# A minibinder on the sheet and helix of bS6

Let us begin with the surface to be covered: a β-sheet carrying both hydrophobic and charged side chains, with a loop on one side and a lysine-rich helix on the other. It belongs to the small ribosomal subunit protein bS6 of Campylobacter jejuni subsp. jejuni serotype O:2.

The target sequence: MKHYEVLFILKPTLTEEEVNTKLEFVKEVLTKNSAEIETVVPMGTRKLAYKIKKYERGTYFVIYFKAPTNLIAELERVLRITEEVIRFLIVKYENKKEIAAWEKLSHGIKQSKKEIKPLDAPEIQ

The starting minibinder, 66 residues long: QEEESEEDREMREKIKEQFRNLSKEERETAGKLFIKRYAAMNILTEEEAKEMVAIVFEEIEEEEEQ

Every structure and binding effect I describe was predicted by computer, not measured. A script chose the mutations and made each mutant from the best design so far, which I call the parent sequence.

## The sheet and its neighboring loop

The first mutant combined D8→E, Y38→F and N42→L. Binder D8 had formed a salt bridge with target R46, Y38 lay against target Y60, and N42 met the target loop at A49, Y50 and I52. Relative to the parent sequence, the mutant was predicted to bind about the same, and it was set aside. E8 only grazed R46, F38 still met Y60, and L42 kept the loop contacts while adding target R87. Gains and losses may have canceled.

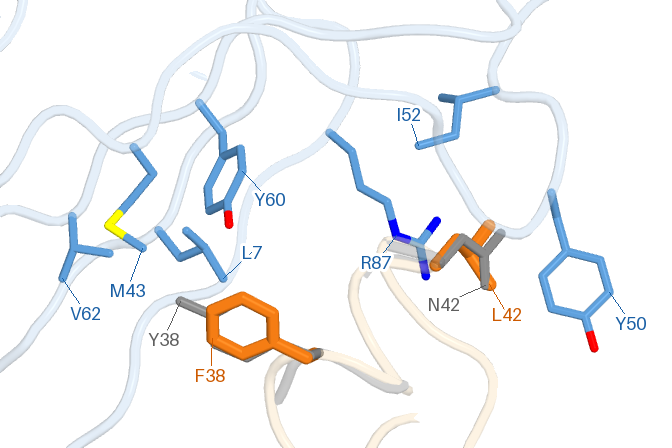
N42→L and Y38→F near target Y50, I52, Y60 and R87, with old side chains gray, new ones orange and target residues blue. In every panel, a dashed line is a polar contact in that particular model; a bond that most other predictions lack is treated as absent in the text.

Next came M11→Q, at a first-helix methionine resting on target R46 and Y60. It made predicted binding little different and was not kept. Glutamine stayed against R46 and hydrogen-bonded to Y60, suggesting that this spot could accommodate a polar group.

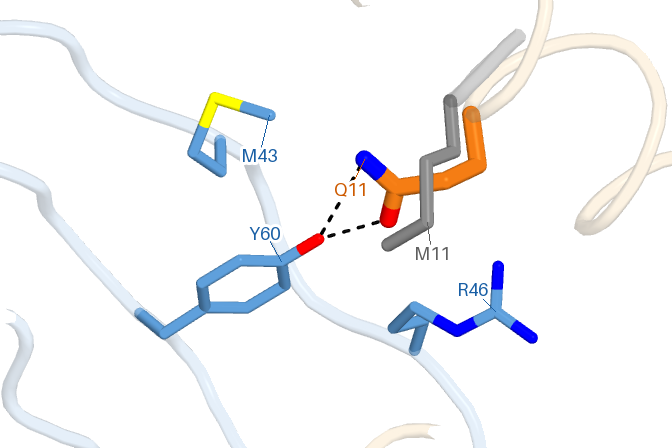
M11→Q beside target M43, R46 and Y60.

I43→L altered a binder loop residue that touched target I9 and Y60 and shared a backbone hydrogen bond with target A49. Predicted binding went down, and isoleucine stayed. The mutant could not be placed reliably, so I can only suggest that isoleucine's branching near the backbone suited this pairing better.

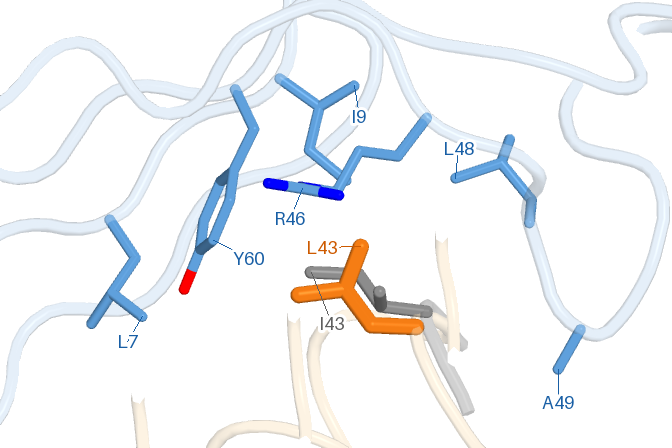
I43→L among target L7, I9, A49 and Y60.

Q18→I replaced a first-helix glutamine that only brushed target V41, M43, Y64 and L105. Computed affinity declined, and the mutation was dropped. No dependable arrangement of the complex emerged, so contacts could not explain the loss.

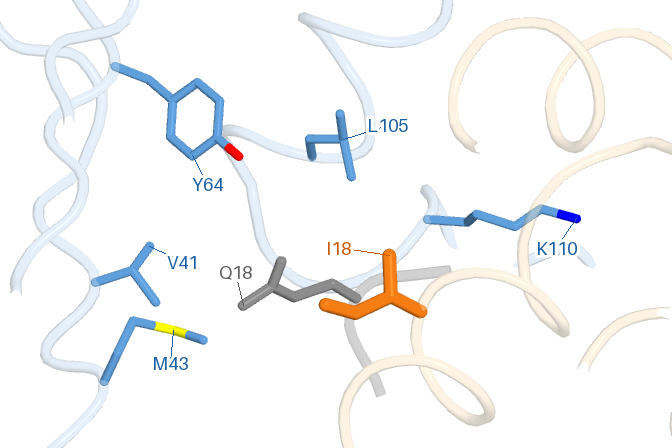
Q18→I near target V41, M43, Y64 and L105.

R37→M changed a second-helix arginine that lay across target L89 and V91, formed a salt bridge with target E5 and hydrogen-bonded to target Y93. When it was modeled, the complex was stabilized, and this became the parent sequence. Methionine gave up both polar bonds, still touched E5, L89 and V91, and added target L7. This largely hydrophobic patch probably preferred a flexible, uncharged chain to a partly buried charge.

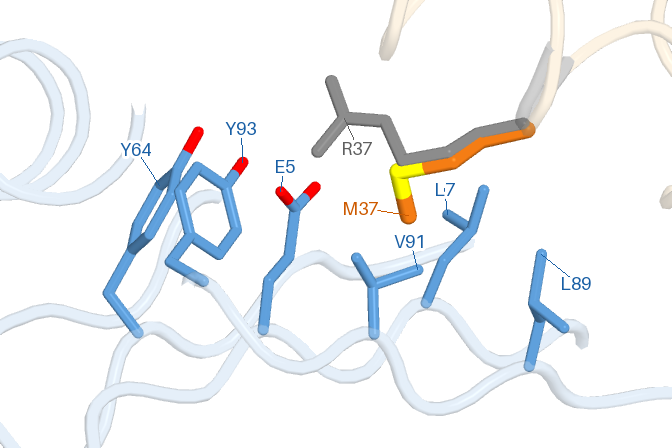
R37→M over target E5, L7, L89, V91 and Y93.

## The binder's loops and the target's helix

N21→Q and E48→I arrived together. Binder N21, in a loop, had hydrogen-bonded through its backbone to target K104, while E48, in the third helix, scarcely reached target A49. Relative to the parent sequence, the pair was predicted to bind far worse and was discarded. With the binder's placement uncertain, I can offer no structural reason, and neither mutation was tested alone.

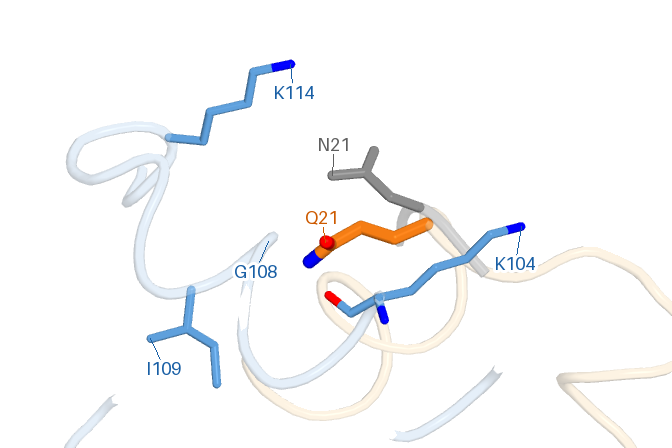
N21→Q near target K104, G108 and I109.

F19→Y and L22→A changed two residues touching target L105, with L22 also against target K104. Together they made predicted binding stronger, and both were carried forward. Y19 kept L105, while A22 kept only K104. Nearby, binder Q18 gained a hydrogen bond to target Y64 and contact with L105, and binder T29 reached target A101. Perhaps the pair let its neighbors settle closer.

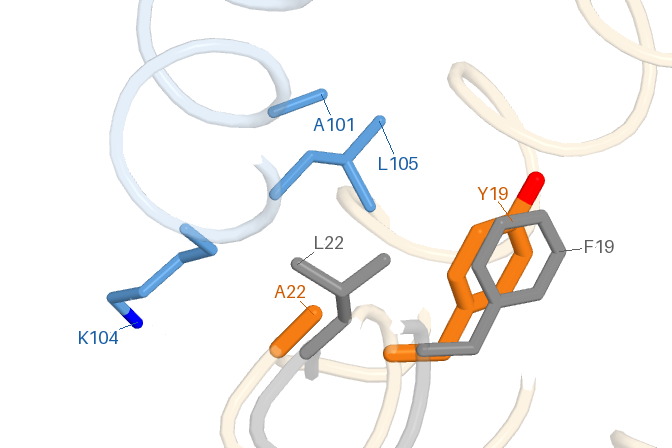
L22→A and F19→Y beside target A101, K104 and L105.

Then came Y19→I with N42→F. The tyrosine had leaned on target L105, and the asparagine had hydrogen-bonded to target A49 and R87 while touching Y50 and I52. Predicted binding went down sharply, and neither was kept. No trustworthy model of the complex was available to show whether losing one ring or adding the other mattered more.

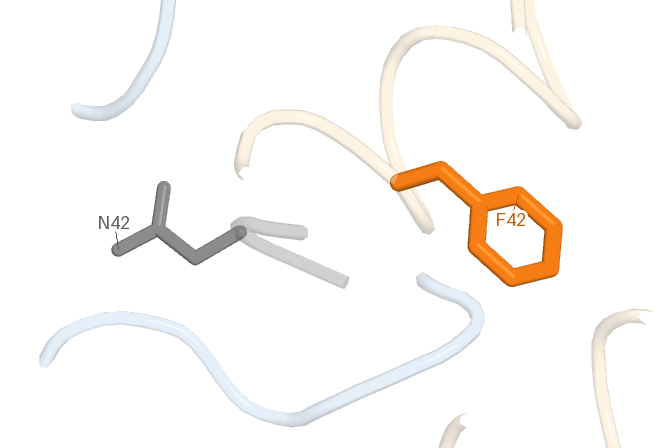
N42→F, with the old binder overlaid on the new pose and no target residue near enough to draw.

## The binder's second helix and the charged rim

D8→N and L33→K changed the aspartate paired with target R46 and a leucine resting on target Y93. Computed affinity improved slightly, and both entered the parent sequence. N8 held R46 by a hydrogen bond, while K33 lay along target V91 and Y93 and formed a salt bridge with target E98. Lysine's greasy stem and charged tip plausibly suited that boundary, though the gain belonged to the pair.

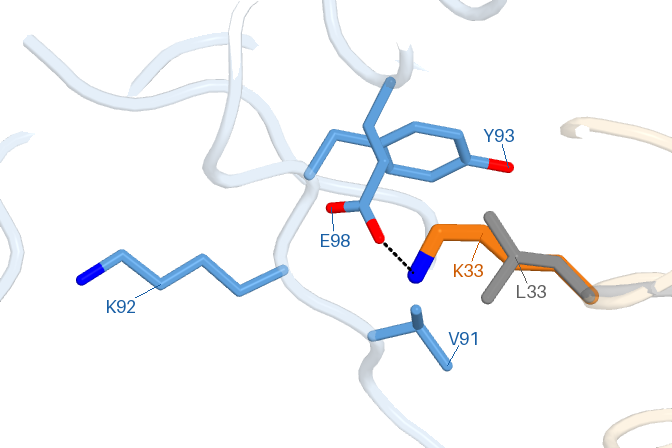
L33→K beside target V91, Y93 and E98.

Y38→A removed a ring that covered target L7 and Y60. When it was modeled, the complex was about as stable as before, and the parent sequence stood. Alanine made no lasting target contact, so the ring seemed dispensable, although a new salt bridge from binder E3 to target R57 may have compensated.

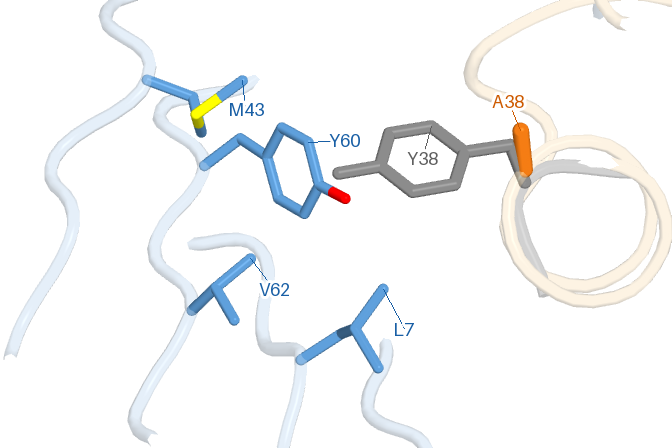
Y38→A near target L7, M43, Y60 and V62.

Consider N21→P, T29→I and N42→G. Binder N21 had bonded to target K104, T29 touched target E98 and A101, and N42 paired backbones with target A49 and Y50. Relative to the parent sequence, the trio was expected to bind about the same and was not adopted. P21 kept its backbone bond, I29 added target K97, and G42 retained only the bond to A49. Bonds made by the backbone probably helped these loop positions tolerate the swaps.

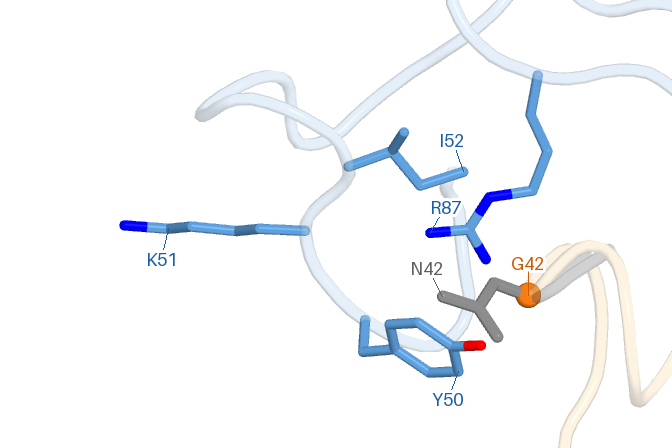
N42→G beside target Y50, K51, I52 and R87.

## Along the binder's first helix

E7→D came with Q18→M. Binder E7 had hydrogen-bonded to target R46 and K47 and formed a salt bridge with target R57, while Q18 hydrogen-bonded to target Y64 and the L105 backbone. The pair made predicted binding weaker and was rejected. D7 lost the backbone bond to R46, and M18 traded its hydrogen bonds for packing against target M43, Y64 and I109. Both binder loops also lost contacts, so the cost may have been spread out.

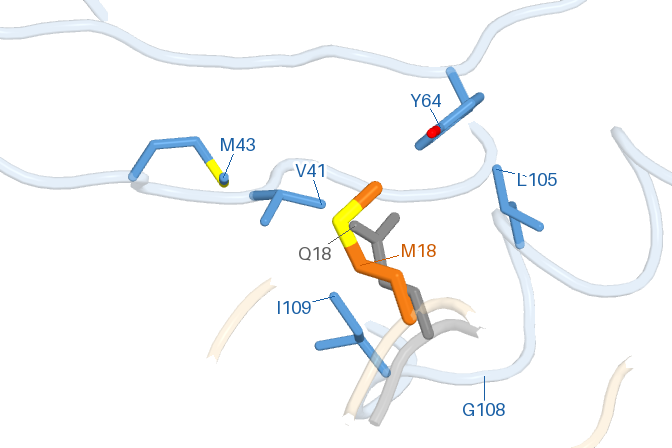
Q18→M among target M43, Y64, L105 and I109.

Q18→M returned alongside M11→L and Y38→H. Binder Q18 had those same bonds, M11 touched target R46 and Y60, and Y38 touched target L7 and Y60. Computed affinity improved, and all three were carried forward. L11 rested on R46, M18 on target Y64, and H38 both touched and hydrogen-bonded to Y60. A small polar ring may have suited that tyrosine's hydroxyl, but no mutation was isolated. Notice that mutants containing M18 went both ways, so its company evidently mattered.

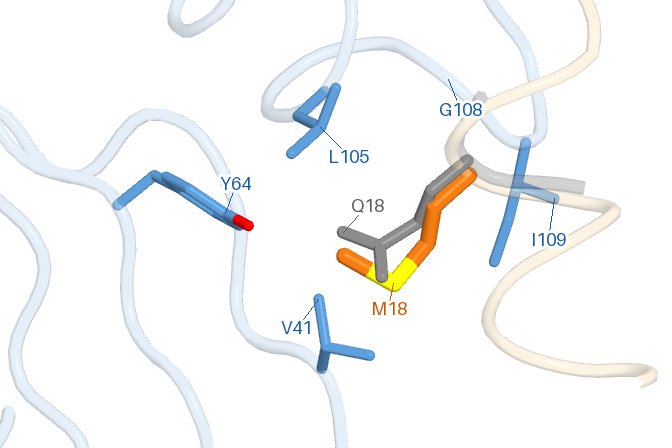
Q18→M near target V41, Y64, L105 and I109.

E7→W and K33→V replaced the binder's salt-bridge partners for target R57 and E98. When they were modeled, the complex's stability was essentially unaffected, and the parent sequence stayed. Both bridges vanished, but W7 spread over target R46, K47 and R57, and V33 touched target Y93. Tryptophan lying along those long side chains may have offset the lost charge pairs.

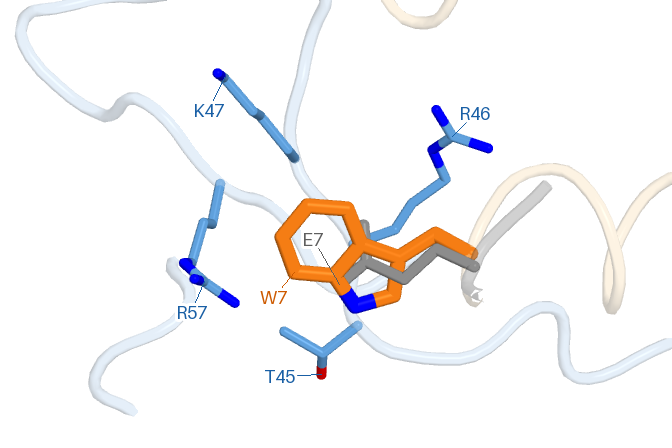
E7→W beside target T45, R46, K47 and R57.

Y19→F removed the hydroxyl from the ring against target L105. Predicted binding went up slightly, and the mutation was kept. F19 still touched L105, and binder N21 lost its bond to target K104, so the contacts did not explain the gain. This reversal did suggest that L22→A had driven the earlier improvement it shared with F19→Y.

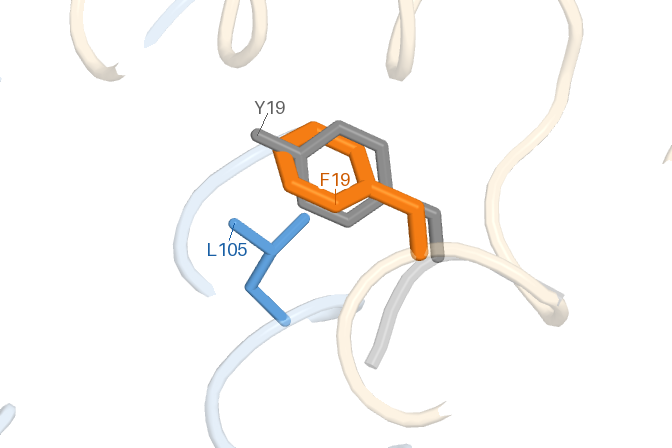
Y19→F beside target L105.

## The whole interface

That mutant was the best overall, predicted to bind far better than the start, with a confidently modeled interface. It carried D8→N, M11→L, Q18→M, L22→A, L33→K, R37→M and Y38→H.

Its sequence: QEEESEENRELREKIKEMFRNASKEERETAGKKFIKMHAAMNILTEEEAKEMVAIVFEEIEEEEEQ

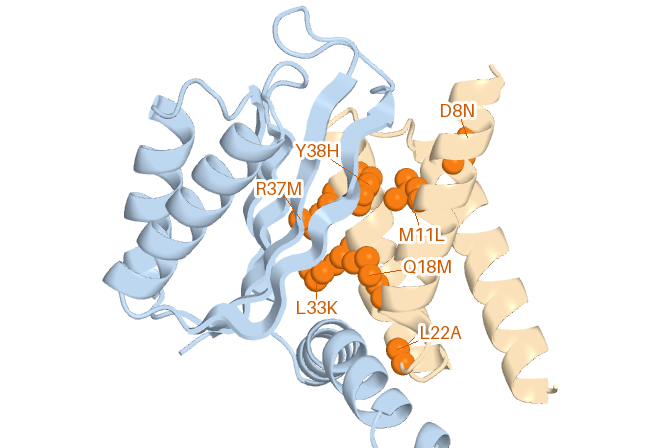
The final complex, with the target pale blue, the binder pale orange and side chains that differ from the start as orange spheres.

So what did this target want? The predictions favored a hydrophobic center, with binder M37, M41 and I43 covering target L7, I9, L89 and V91, although M41 was never varied. The clearest lesson was methionine over arginine at 37, even at the cost of a salt bridge. Beside this center, the backbone of binder residues 42 and 43 paired with target A49 and Y50.

Toward the target's helix, the predictions favored phenylalanine at binder position 19 and probably a small residue at 22. At the rim, binder E7, E25, E26 and K33 met opposite charges on target R57, K97, K104 and E98, though the pairs at 7 and 33 appeared replaceable. Binder N8, L11, M18, K33 and H38 were favored only in combinations, and positions 11 and 38 tolerated quite different side chains.

The predictions counseled against leucine at binder position 43 and isoleucine at 18, and against pairing E7→D with Q18→M. Most strongly, they disfavored N21→Q with E48→I, and Y19→I with N42→F.